Q: What is the starting design, and how does it sit on its target?

A: The target is a bacterial cupin domain-containing protein: MFVMNEEGKKFDLKEGIHSTIKGFGGGLMAVENKFEEGAVAPDHKHVHEQIAYIVSGEFEFSLNGEKRLLKAGDSLYAASQEEHGCVCIKAGTVLDVFSPQREDFLQR

The starting design is a helical minibinder: MSEEEAEEIIRELLRRPREDTSPAVMRFAKRSVRRFARRNGLPPSLAEEVIRLMEEKPGPGAEIAANASWIAEEYGISPERLLRLLARELARS

Predicted starting complex, target first:
């Protein structure tokens, strides 16, 4: 499956967070999340393992209550059911990878 | 939904242990509250009351306000009730 830059299912994950599905195949899903400055992804957990990779911008991430500032090139691994969230400090993009795929996103 | 159920939901969301709000989140939250009020035909004064209280009471209020539309939809709380309860709970010491 090729997903070109202008392609992929789009939805808003939360206010000011614009999501594009960049690929999926049951065991994996990649989602590009473009954040407006100040947008909030509240702390949440799910069965899916997740990697968040910062493509651009600056974000304060929370993982099990521990907070860190992440910038381009920085990443986070959240295991199944680990509570995580972030706030966008400088507008940018986060690439999120889930295992297994987020079925709920396919229905958005 | 009863007023009591809505009130408990808002109170629980405000119990989160975040004490500081970044300036970026505060700016976004203020825009979000104003937009939410306009989209739902609510008095501009209600939005400004919530904003004033968010500025006076650092904590999770701005993060909740940043996602007011999602919270209203997720929990089935009317837009007017959501902002009035948020203001009320933020005003408590």
């Amino acid at each position: 499956m090729f997903v070109m830059n202008e392609e992929g299912k789009k939805f808003d994950l939360k206010e000011g967070i614009h999501s594009t599905i960049k690929g999926f195949g049951g065991g994996l899903m990649a989602v590009e999340n473009k954040f407006e400055e100040g947008a909030v992804a509240p702390d949440h957990k799910h069965v899916h393992e997740q990697i968040a990779y910062i493509v651009s911008g600056e974000f304060e991430f929370s993982l099990n209550g521990e907070k860190r500032l992440l910038k381009a090139g920085d990443s986070l691994y959240a295991a199944s059911q680990e509570e995580h969230g972030c706030v966008c400090i400088k507008a940018g993009t986060v690439l999120d990878v889930f295992s297994p795929q987020r079925e709920d996103f396919l229905q958005r | 939904m009863s007023e009591e159920e809505a009130e408990e939901i808002i109170r629980e969301l405000l119990r989160r242990p975040r004490e500081d709000t970044s300036p970026a989140v505060m700016r976004f939250a203020k825009r979000s509250v104003r937009r939410f009020a306009r989209r739902n035909g609510l008095p501009p004064s209600l939005a400004e009351e919530v904003i004033r209280l968010m500025e006076e009471k650092p904590g999770p209020g701005a993060e909740i306000a940043a996602n007011a539309s999602w919270i209203a939809e997720e929990y089935g709380i009317s837009p007017e009730r959501l902002l009035r309860l948020l203001a009320r709970e933020l005003a408590r010491s």

Every structure and effect on binding here is a computed prediction, presumably reasonable but not measured. From the binder's helix 2, V25 rests on target G38, V40 and V87, and F28 lies against target E15, G16, E36, G38 and A39. From helix 4, E63 and A66 touch target V40, N67 hydrogen bonds to the backbone of target E15 and V40, and W70 meets target K14. Several binder arginines pair with acidic target residues.

Q: What does W70Y do?

A: Computed binding goes up. The tryptophan touches target K14, while the tyrosine reaches E15 too. A smaller ring with a polar tip may suit these charged side chains better. This variant becomes the current lead.

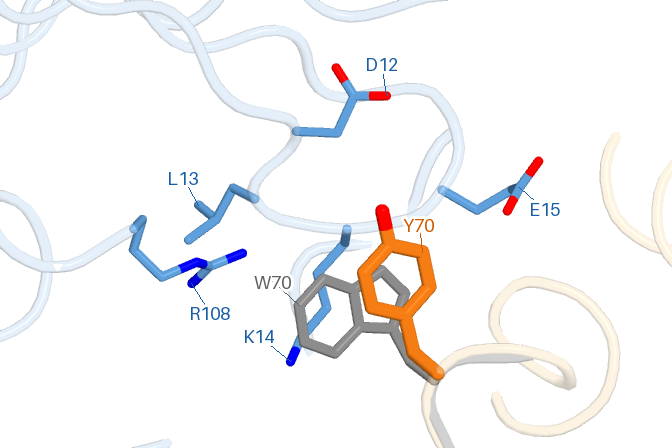
W70Y near target K14 and E15, with the old side chain gray, the new one orange and target residues blue. The close-ups each come from a single predicted structure, whose polar contacts are dashed; some don't hold up in repeat predictions, and the text doesn't count them.

Q: How about F28L, E63K and A66Y together?

A: The predicted effect is strongly negative, and no reliable pose emerges. Leucine lacks the flat ring that covers target G16 and G38, while the other changes put a positive charge and a bulky ring beside target V40. Any of them could be responsible.

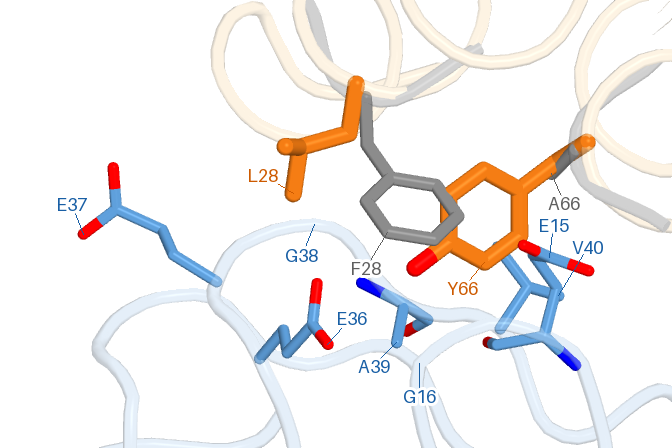
F28L and A66Y overlaid on the earlier pose, near target G16, G38 and V40.

Q: And R27P, I51A and E63D?

A: They are expected to reduce affinity greatly. Proline removes the salt bridge to target E37 and may distort helix 2. The shorter D63 loses target V40, and position 51 has no lasting target contact either way. Binder arginines find new partners, but V25 leaves its hydrophobic patch.

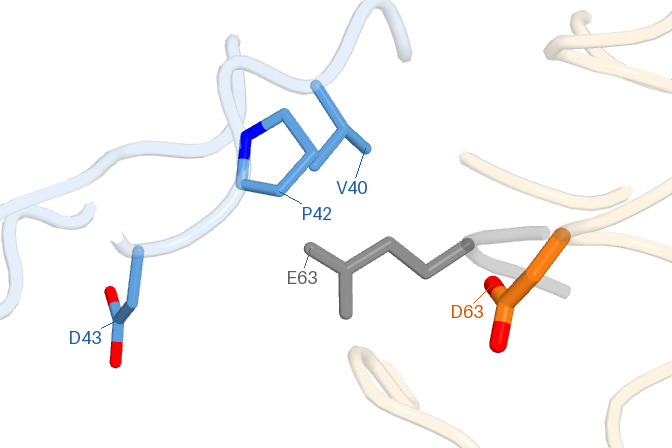
E63D near target V40, P42 and D43.

Q: What happens with R35H, S69V and Y70A?

A: Computed binding drops sharply, leaving the binder's placement uncertain. R35 forms a salt bridge with target E15, S69 grazes it, and Y70 lies against K14 and E15. Losing both the charge and the ring may leave that loop poorly held.

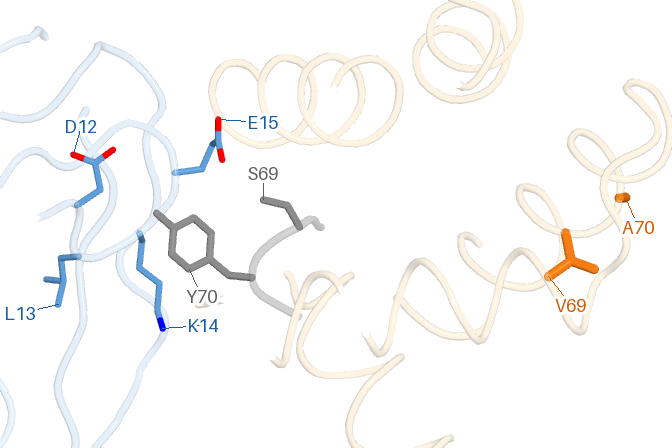
Y70A and S69V overlaid on the earlier pose, near target K14 and E15.

Q: What about V25H, A66R and N67R?

A: The set is predicted to be very harmful, with no dependable pose. All three original residues contact target V40. Larger polar side chains may crowd it, and arginine probably cannot reproduce the short-range backbone hydrogen bonds of N67.

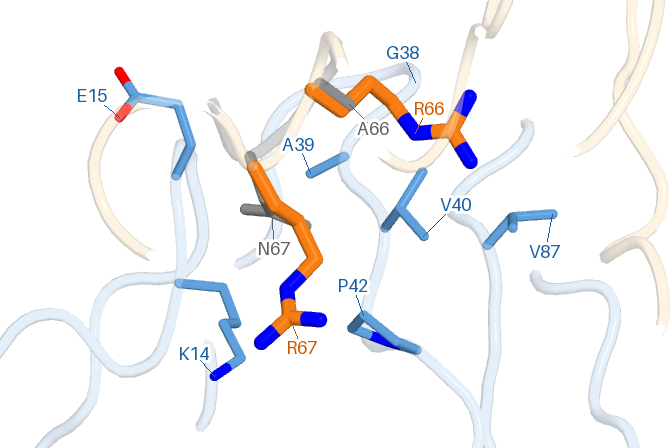
N67R and A66R overlaid on the earlier pose, near target E15 and V40.

Q: How do R31N, N67D and Y70K fare?

A: A large loss of affinity is expected, and the model cannot place the binder confidently. R31 only brushes target E37. Aspartate keeps the size of N67 but lacks its hydrogen bond donor, and lysine replaces the Y70 ring with a like charge near target K14.

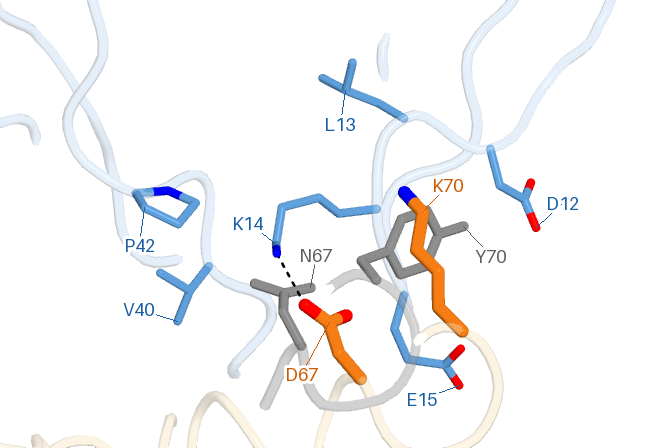
N67D and Y70K near target K14, E15 and V40.

Q: What follows from V25L, F28Y and E63I?

A: Computed binding goes far down, and the pose becomes unreliable. Leucine adds bulk at target G38, V40 and V87, tyrosine adds a hydroxyl near the target's glycines, and isoleucine brings branching beside V40. The fit may be too tight for such additions, though their separate effects are unknown.

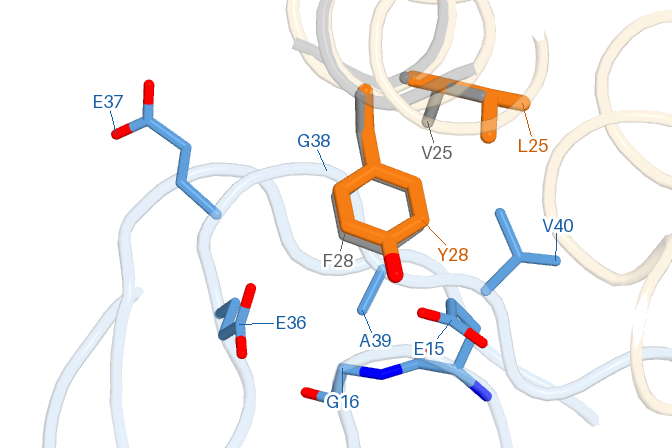
F28Y and V25L overlaid on the earlier pose, near target G16, G38 and V40.

Q: And F28A, N67F and S69R?

A: Their predicted effect is severely negative, with no trustworthy pose. Alanine gives up the broad contact of F28, phenylalanine cannot make the side-chain hydrogen bonds of N67, and arginine greatly enlarges a residue that just skims target E15.

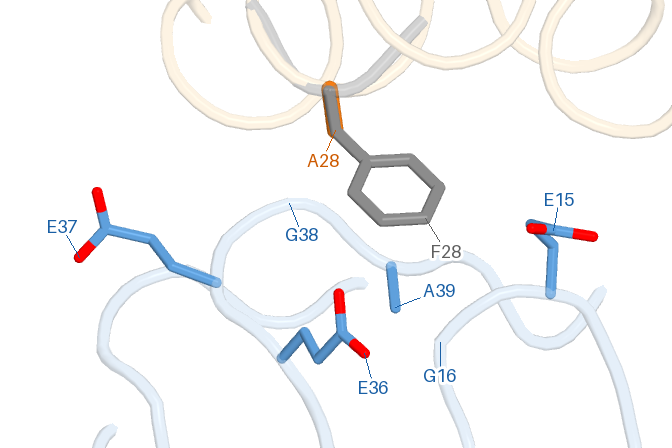
F28A overlaid on the earlier pose, near target G16, G38 and A39.

Q: What does the pair E19D and N67E do?

A: It is predicted to be very harmful, and no clear pose remains. Binder E19 pairs with target K67, which aspartate may struggle to reach. Glutamate at binder position 67 loses the amide donor and brings negative charge near target E15.

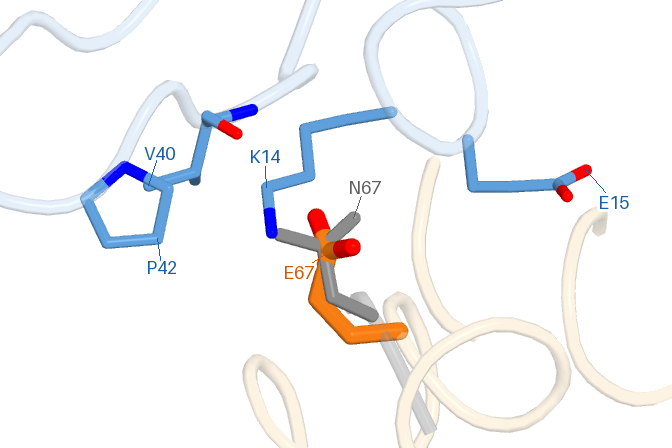
N67E near target K14, E15 and V40.

Q: How about A24M with A66E?

A: These are expected to reduce affinity substantially, leaving the pose in doubt. A24 sits against target I89 and A66 against V40. Longer side chains may not fit there, and glutamate puts a charge next to a hydrophobic residue.

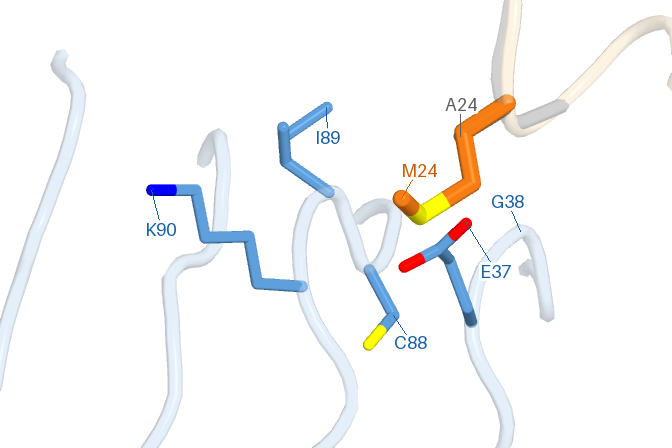
A24M overlaid on the earlier pose, near target E37 and I89.

Q: What does V25A do alone?

A: Computed binding falls steeply. Valine sits firmly on target G38, V40 and V87, whereas alanine hardly reaches them. This change stands alone, so it suggests that filling this hydrophobic spot matters a great deal.

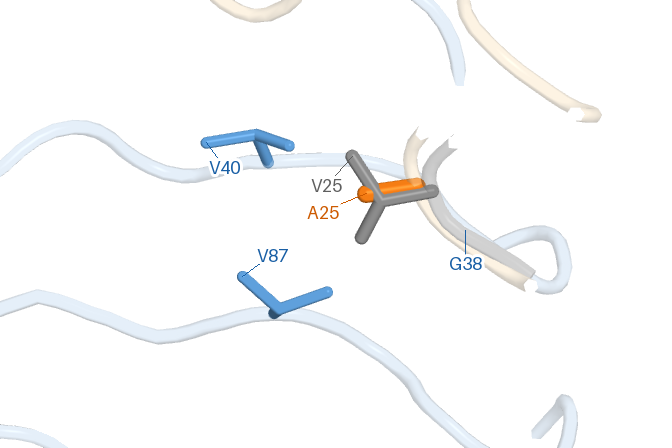
V25A near target G38, V40 and V87.

Q: And I9V with S22V?

A: The pair is expected to enhance affinity. Position 9 has no steady contact with the target before or after. S22 skims target I89, while valine also brushes E60 and V87. A nonpolar group may suit that surface, but such light contacts do not settle which change helps. Both enter the current lead.

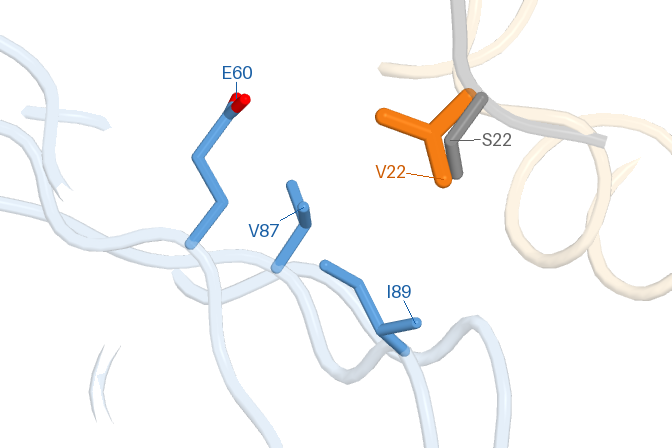
S22V near target E60, V87 and I89.

Q: What happens with E19F?

A: It is predicted to be harmless, with no clear gain. In the current lead, E19 has no persistent target contact, while phenylalanine lies across target E60, F61, S62, G85, C86 and V87. However, binder V25 loses target V40, and binder D20 gains a backbone hydrogen bond to target E60 but brings a like charge close to it. These effects may cancel, and the change is not kept.

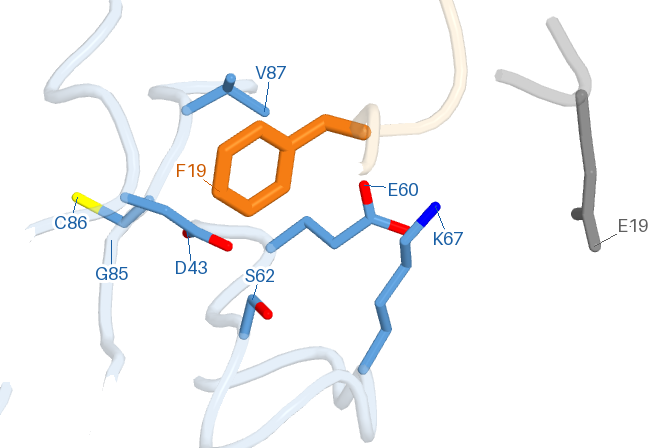
E19F near target E60, S62 and V87, with the old binder overlaid on the new pose.

Q: What about R35Q and E63D?

A: The predicted effect is negative. Neutral glutamine loses the salt bridge to target E15, and the shorter aspartate only grazes target V40. Binder R39 picks up E15, apparently without making up the loss.

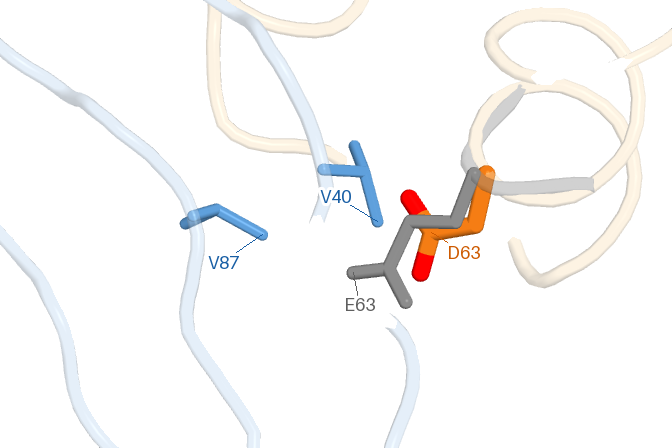
E63D near target V40 and V87.

Q: How do V25I and R27Y fare?

A: Computed binding goes down heavily, with no convincing pose. Isoleucine may overfill the valine's spot on target G38, V40 and V87, and tyrosine cannot form the salt bridge to target E37. Either could account for it.

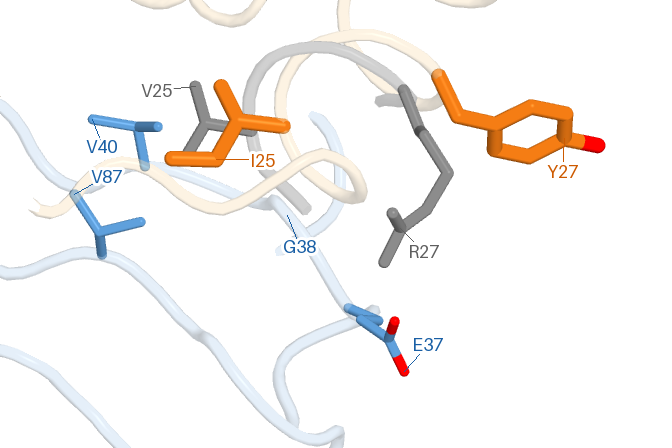
V25I and R27Y near target E37, V40 and V87.

Q: And P17E, E19F and P58G?

A: Together they are predicted to be helpful. F19 covers the same target strands as when introduced alone, now including K67. Binder R16 gains a salt bridge to target E83, and R18 gains one to D43 plus a backbone hydrogen bond to K67, although A24, V25 and A66 lose some contact. Positions 17 and 58 make no steady target contact before or after. Since E19F alone is neutral, removing one or both prolines may let the binder settle better around it. All three join the current lead.

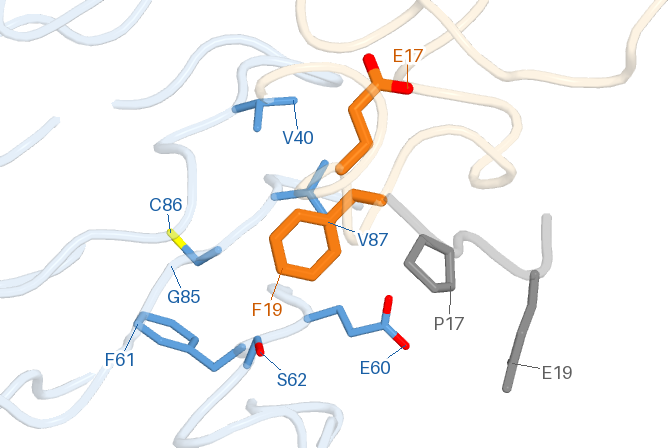
E19F and P17E near target E60, S62 and V87, with the old binder overlaid on the new pose.

Q: What does R31K do?

A: Computed binding stays about level. Arginine only brushes target E37, and lysine makes no lasting contact, so little seems to be at stake. F19 also loses its contact with target K67. The current lead keeps R31.

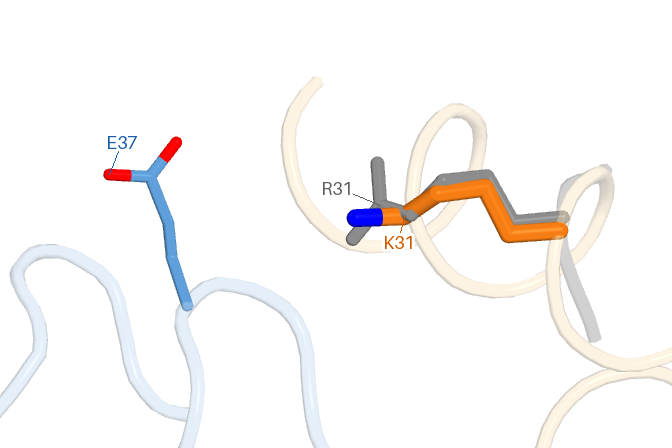
R31K near target E37.

Q: Which design comes out best overall?

A: The one carrying I9V, P17E, E19F, S22V, P58G and W70Y, which has a confidently modelled interface and is predicted to bind far better than the start: MSEEEAEEVIRELLRRERFDTVPAVMRFAKRSVRRFARRNGLPPSLAEEVIRLMEEKGGPGAEIAANASYIAEEYGISPERLLRLLARELARS

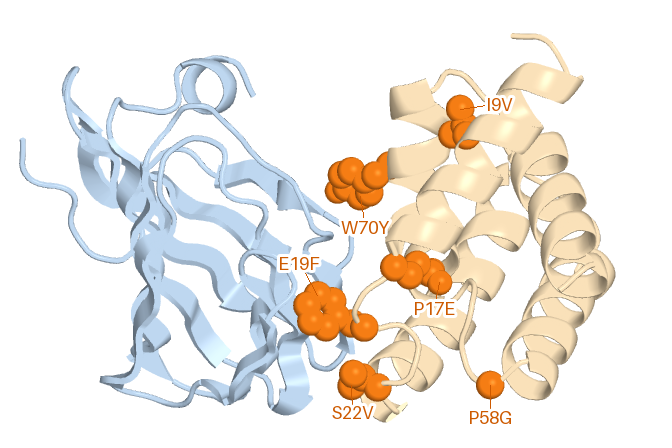
The final complex, with the target pale blue, the binder pale orange and side chains that differ from the start as orange spheres.

Q: What does this target want from a binder?

A: The predictions favor valine at binder position 25, on target V40 and V87, and tyrosine over tryptophan at 70, along target L13, K14 and E15. Single changes support both. They also favor keeping F28 over the target's glycines, N67 bonded to its backbone and E63 against V40, though those positions change only in combinations.

Around that core, the favored design has binder R16, R18, R27 and R35 pairing with target E83, D43, E37 and E15, respectively. F19 adds a broad aromatic contact, but the predicted gain appears only alongside the proline replacements.

The clearest thing to avoid is shrinking V25 to alanine. The combined changes also argue against crowding positions 24, 25 and 66, replacing F28 or N67, and giving up the salt bridges from R27 and R35.